Scientist: The target is a transcriptional regulator from Xanthomonadaceae: MKALDLAIEIAQGPAALARALGIKPPSIFGWYARKRIPAERCAAIEAATGVPRHALRPDIFPVPSLRGGVAGGSAIEAPPVQPSDPVTSKPI

The starting binder is a nanobody, numbered sequentially along its chain: QLQLVESGGGLVQAGGSLRLSCTASGSTGDMGWFRQGPGKEREFVAYINWSGSEIYYADSVKGRFTISRDNAKNTLYLQMNSLKSEDTAVYYCAAWYRGRGYLFVWGKGTRVTVSS

In silico complex, binder last:
Amino acid sequence: MKALDLAIEIAQGPAALARALGIKPPSIFGWYARKRIPAERCAAIEAATGVPRHALRPDIFPVPSLRGGVAGGSAIEAPPVQPSDPVTSKPI
Amino acid sequence: QLQLVESGGGLVQAGGSLRLSCTASGSTGDMGWFRQGPGKEREFVAYINWSGSEIYYADSVKGRFTISRDNAKNTLYLQMNSLKSEDTAVYYCAAWYRGRGYLFVWGKGTRVTVSS
Repeated sequence: MKALDLAIEIAQGPAALARALGIKPPSIFGWYARKRIPAERCAAIEAATGVPRHALRPDIFPVPSLRGGVAGGSAIEAPPVQPSDPVTSKPI
Repeated sequence: QLQLVESGGGLVQAGGSLRLSCTASGSTGDMGWFRQGPGKEREFVAYINWSGSEIYYADSVKGRFTISRDNAKNTLYLQMNSLKSEDTAVYYCAAWYRGRGYLFVWGKGTRVTVSS
């Protein structure tokens, strides 16, 4: 739920996030009670806040493959990174 | 750290009334009540925003329960009237508050038992 906390912070409150999503604030309370964000809401949260859907539901949305190797992928003497995975269908 | 402490639970006969309180250790934003009956999931009861201008109830309690708050006392209330045996549960206070960002916290709960 750390990603949802960040999304709420960026939106400047749970009521503001609810308005941006076109839902009522009790729905967000329900996500905390279940400790799970509905998969169908993740795209809208990302659109409203920039918090990526793979951070909201890592069990459903894979992290983009550009960072898969981990070992110093930040522009050091690392070997060539792999090309991006061409599978790019975006879940909604 | 914000703490939420519920009080006012107890044993009451069906048709009776109880008033629950939840005192926060500091200033809060939006607040609500949840409940968990025996063998059930925790369910939404009522929500109130900071100003009290936006209030929602679960359908099962509409017309019988009233949520309110006193921001000067950092206290949330739930007035429960026309109680039924189905209202038997542990009642939890919940809140968002502003610390180092928006934080969501639960109270420890107060037990309400409605006897027939």

Where do they meet?

Colleague: On a mostly helical patch. Binder Trp96 and Phe104 lie against target Phe29 and Tyr32, binder Tyr47 and Tyr56 cover target Pro25 and Pro26, and binder Tyr102 reaches the target's Gln12 loop. All structures and binding changes here are predictions, not measurements.

Scientist: What does N49S do to this parent?

Colleague: Binder Asn49 has no stable target contact, and predicted binding is unchanged. Serine makes none either, though binder Tyr102 loses a backbone hydrogen bond to target Glu9.

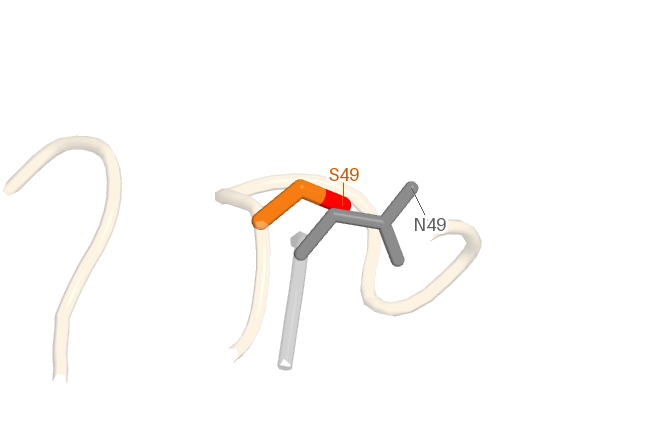
N49S, with the old side chain gray and the new orange; target residues, blue elsewhere, are too distant to appear. These views use one predicted model apiece and draw its polar contacts as dashes; the description keeps to bonds found in a majority of the models.

Scientist: And D30Y with W96A?

Colleague: Asp30 grazes target Pro14, Ala15 and Phe29, while Trp96 rests against Ile8, Pro14, Phe29 and Tyr32. This candidate is expected to be a weaker binder. It cannot be placed reliably; crowding at 30 or lost hydrophobic contact at 96 could be responsible.

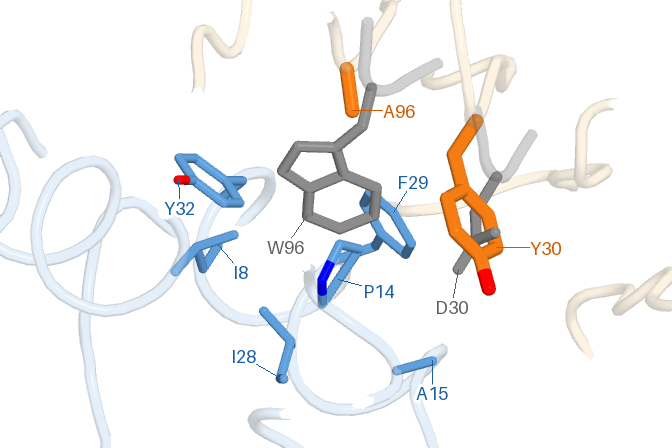
D30Y and W96A near target Ile8, Pro14, Phe29 and Tyr32.

Scientist: What about R100G?

Colleague: Arg100 doesn't engage the target, and predicted binding stays level. Glycine is also out of contact, while binder Tyr102 again loses its bond to target Glu9.

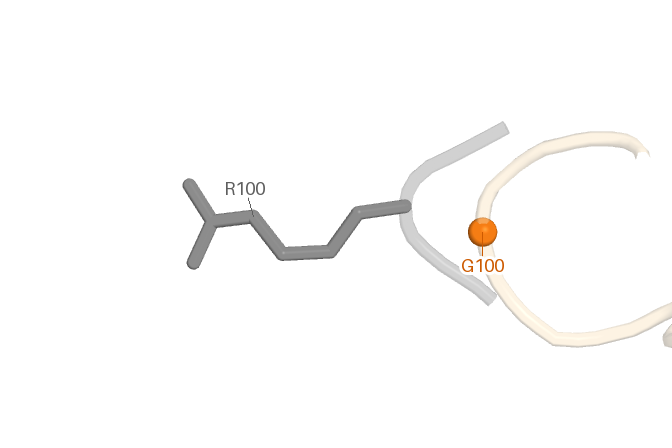
R100G, with no target residue nearby.

Scientist: Y47M together with R98H?

Colleague: Tyr47 covers target Pro25, Pro26 and Phe29, and Arg98 forms a salt bridge with target Glu9. Predicted binding is about the same. Methionine covers the same residues and histidine loses the bridge, suggesting that the bridge is dispensable.

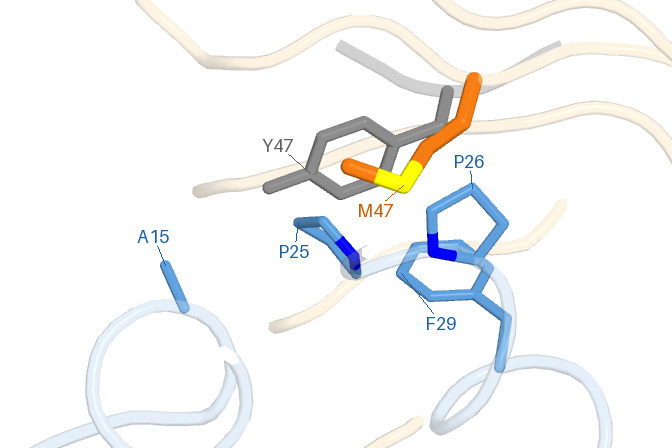
Y47M beside target Pro25, Pro26 and Phe29.

Scientist: How does G32K fare?

Colleague: Binder Gly32 just brushes target Phe29. With lysine, predicted binding is weaker. No dependable placement emerges, perhaps because a long, positive side chain suits this spot poorly.

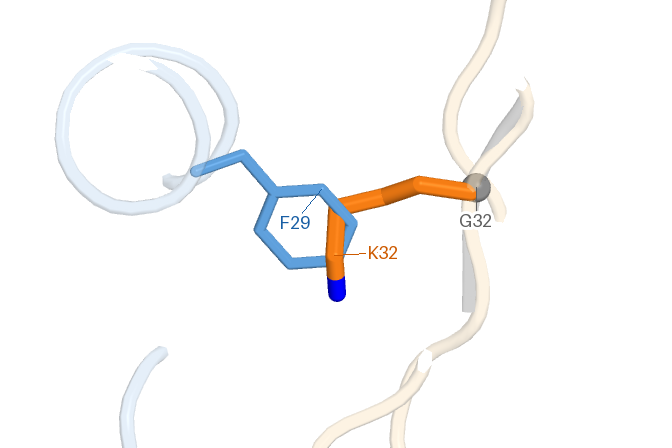
G32K laid onto the parent's pose, beside target Phe29.

Scientist: And G32E?

Colleague: Replacing that same glycine by target Phe29 leaves predicted binding essentially unchanged. Glutamate reaches target Pro26 and Phe29, and binder Ala94 also meets Phe29, so size alone probably doesn't explain the lysine result.

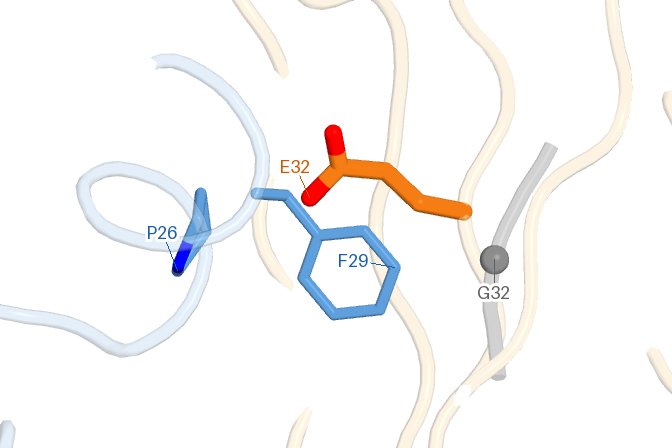
G32E with target Pro26 and Phe29.

Scientist: What happens with D30W?

Colleague: Asp30 skims target Pro14, Ala15 and Phe29. The tryptophan candidate is expected to be a weaker binder. Its position on the target is uncertain; the ring may be too bulky.

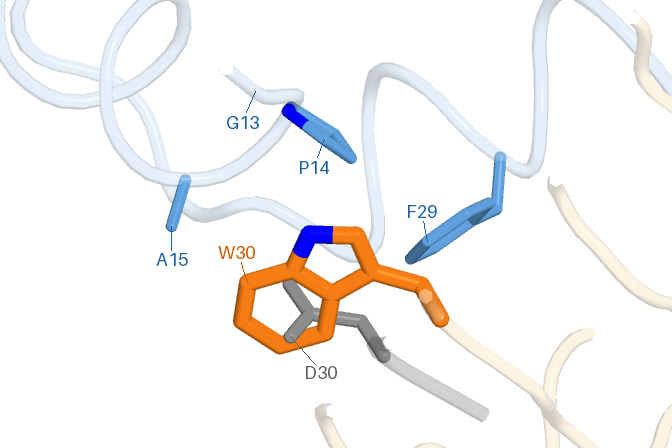
D30W near target Pro14, Ala15 and Phe29.

Scientist: Y47I with R98Y?

Colleague: These replace the tyrosine on target Pro25, Pro26 and Phe29 and the arginine paired with target Glu9. Predicted binding is weaker, with no trustworthy arrangement of the complex. Branched isoleucine may fit less well than flexible methionine, but either substitution could be responsible.

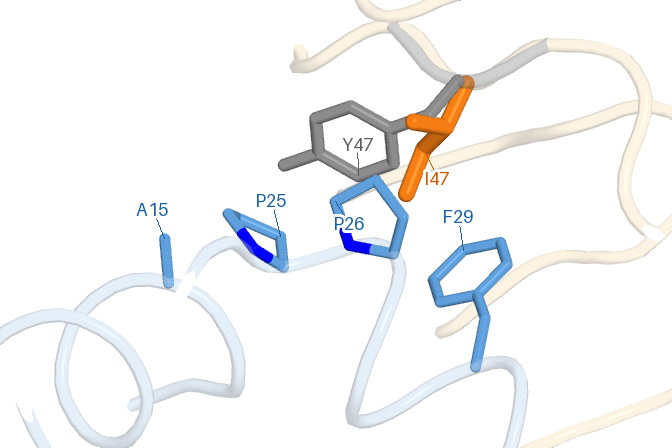
Y47I laid onto the parent's pose, by target Pro25, Pro26 and Phe29.

Scientist: What about Y102D?

Colleague: Tyr102 lies along target Ile8, Glu9, Gln12, Gly13 and Pro14, hydrogen bonding to Glu9 and Gln12. Predicted binding hardly moves. Aspartate holds no contact and binder Trp96 leaves target Phe29, but the pose shifts and binder Leu103 meets target Asp5 and Glu9, possibly compensating.

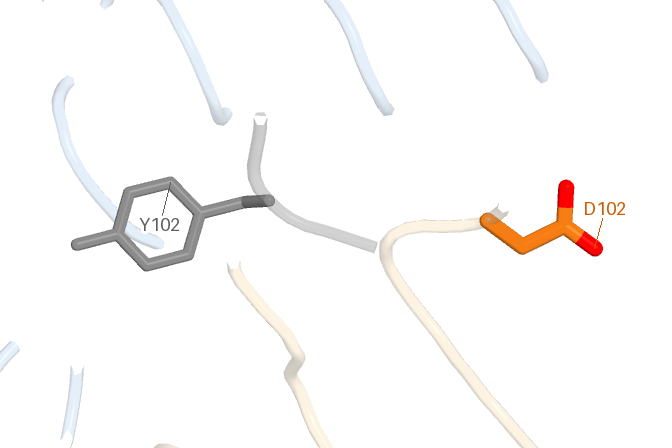
Y102D, with the parent laid onto the new pose.

Scientist: D30E plus G32N?

Colleague: Both original residues lightly touch target Phe29, and Asp30 also skims Pro14 and Ala15. Predicted binding is similar. Asparagine settles against Phe29 while glutamate stays peripheral, apparently adding little. The starting design remains the parent.

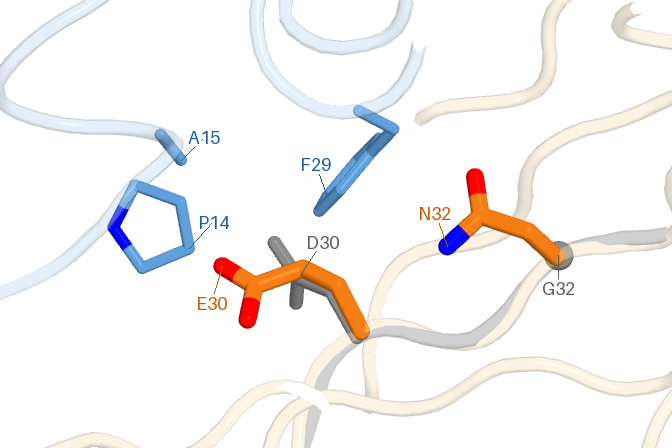
D30E and G32N near target Pro14, Ala15 and Phe29, with the parent laid onto the new pose.

Scientist: And N49S with W96F?

Colleague: Asn49 is out of contact; Trp96 sits on target Ile8, Pro14, Phe29 and Tyr32. Predicted binding is much stronger, and this candidate becomes the parent. Phe96 keeps those partners and binder Ala94 gains target Phe29, though Tyr102 loses its bond to target Glu9. N49S alone was neutral, which points to W96F, whose smaller ring may allow closer seating.

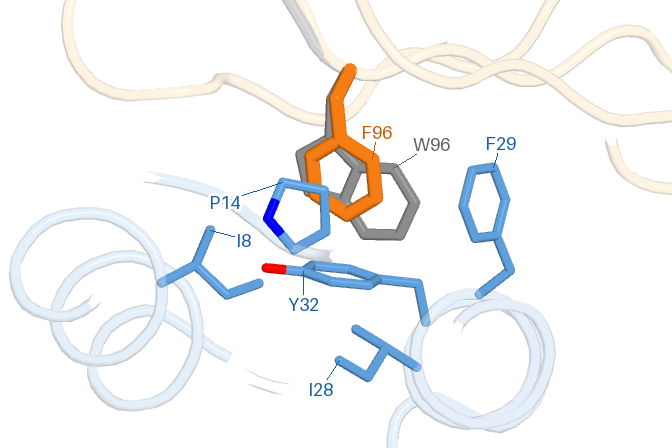
W96F among target Ile8, Pro14, Ile28, Phe29 and Tyr32.

Scientist: What does F96I do?

Colleague: Phe96 spans target Ile8, Pro14, Phe29 and Tyr32. With isoleucine, predicted binding is weaker. It retains only Pro14 and Phe29, and binder Tyr102 loses its bond to target Gln12, although Arg98 regains its salt bridge. Spanning this patch seems to take an aromatic ring.

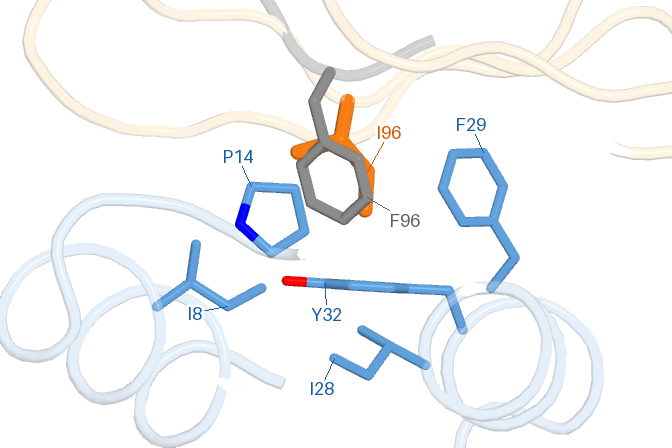
F96I among target Ile8, Pro14, Phe29 and Tyr32.

Scientist: R98L with F104H?

Colleague: In this parent Arg98 has no lasting contact, while Phe104 leans on target Phe29 and Tyr32. The candidate is expected to be a much weaker binder. Leu98 makes no steady contact, His104 keeps only Tyr32, and other contacts rearrange. Polar histidine may suit Phe29 poorly, but neither substitution is isolated.

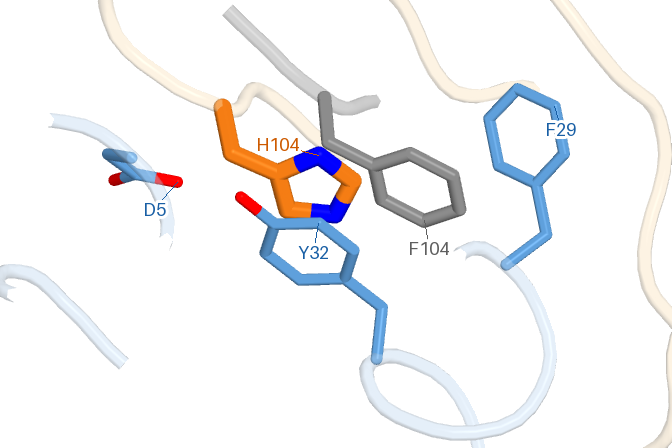
F104H with target Asp5, Phe29 and Tyr32.

Scientist: What about D30E alone?

Colleague: Asp30 now rests against target Phe29. Predicted binding is stronger with glutamate, which is carried forward. It touches target Pro14 too, and Tyr102 recovers its backbone bond to target Glu9. The extra reach may help only in this parent, since D30E was neutral alongside G32N and Trp96.

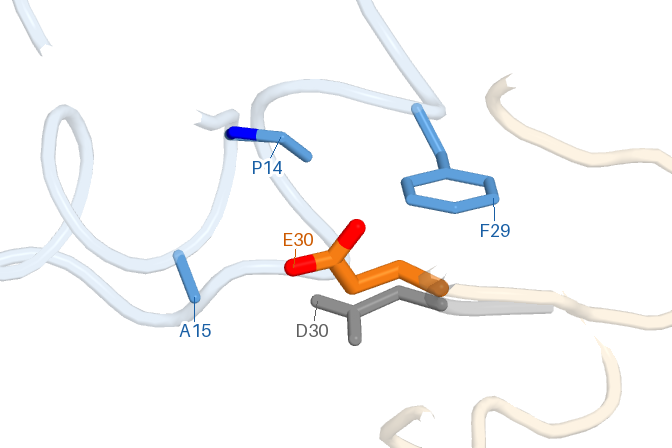
D30E beside target Pro14, Ala15 and Phe29.

Scientist: And L103R?

Colleague: Leu103 has no consistent target partner. This candidate is expected to be a stronger binder and becomes the parent. Arg103 has no partner either; binder Phe96 gains target Ile28, but the contacts don't clearly explain the result.

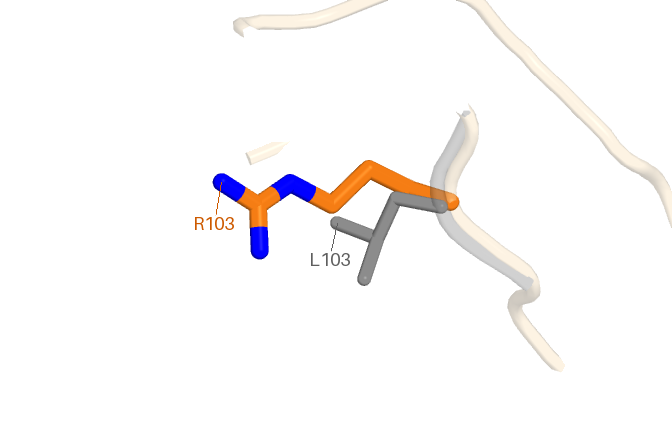
L103R, with no target residue nearby.

Scientist: How about E30D with F96W?

Colleague: Glu30 meets target Pro14 and Phe29; Phe96 meets those plus Ile8, Ile28 and Tyr32. Predicted binding is far weaker. Trp96 keeps the same partners, but Asp30 only grazes the target, binder Ala94 leaves Phe29, and Tyr102 loses its Glu9 bond. A bulkier ring and shorter acid may together loosen the fit.

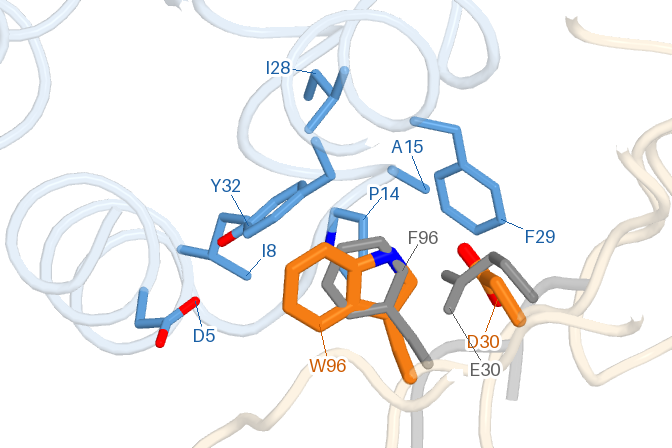
F96W and E30D near target Ile8, Pro14, Phe29 and Tyr32.

Scientist: And Y102N?

Colleague: Tyr102 lines target Ile8, Glu9 and Gln12 through Pro14, with its hydrogen bonds intact. With asparagine, predicted binding is much weaker. Asn102 disengages, binder Phe96 loses target Ile28 and Phe29, and Ala94 loses Phe29. Arg103 gains target Asp5 and a salt bridge to Glu9, apparently without compensating. Since Y102D was tolerated earlier, this parent may depend more on the tyrosine.

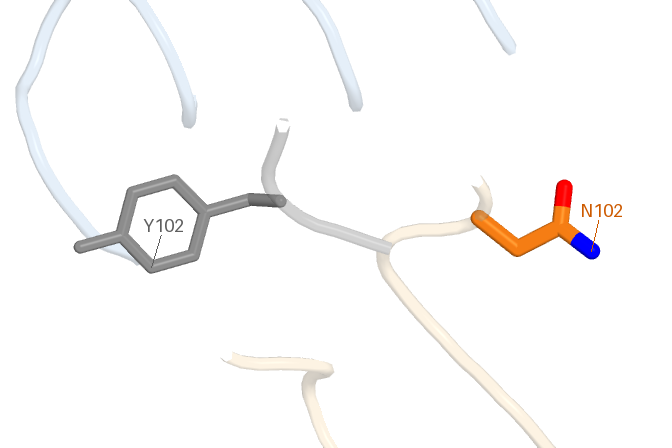
Y102N, with the parent laid onto the new pose.

Scientist: Which design comes out best?

Colleague: The one carrying D30E, N49S, W96F and L103R, with a confidently modelled interface and far stronger predicted binding than the start: QLQLVESGGGLVQAGGSLRLSCTASGSTGEMGWFRQGPGKEREFVAYISWSGSEIYYADSVKGRFTISRDNAKNTLYLQMNSLKSEDTAVYYCAAFYRGRGYRFVWGKGTRVTVSS

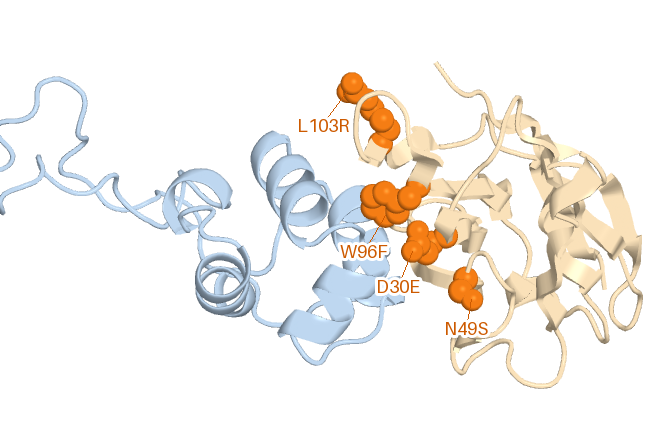
The final complex, target pale blue and binder pale orange, with substituted side chains as orange spheres.

Scientist: So what does this target want from a binder?

Colleague: The predictions favor hydrophobic cover around target Phe29. At binder position 96 they prefer phenylalanine to bulkier tryptophan or smaller isoleucine, supported by Glu30 against target Pro14, Tyr102 along the target's Gln12 loop, and probably Phe104 on target Phe29 and Tyr32. Binder Phe34, Phe44, Tyr47, Tyr56 and Trp106 complete the aromatic surface. Arg103 is favored for unclear reasons, while Ser49 appears neutral and a salt bridge to target Glu9 unnecessary. The predictions argue against large rings at binder position 30, lysine at 32 and, in the final design, trading Tyr102 for a small polar residue like asparagine.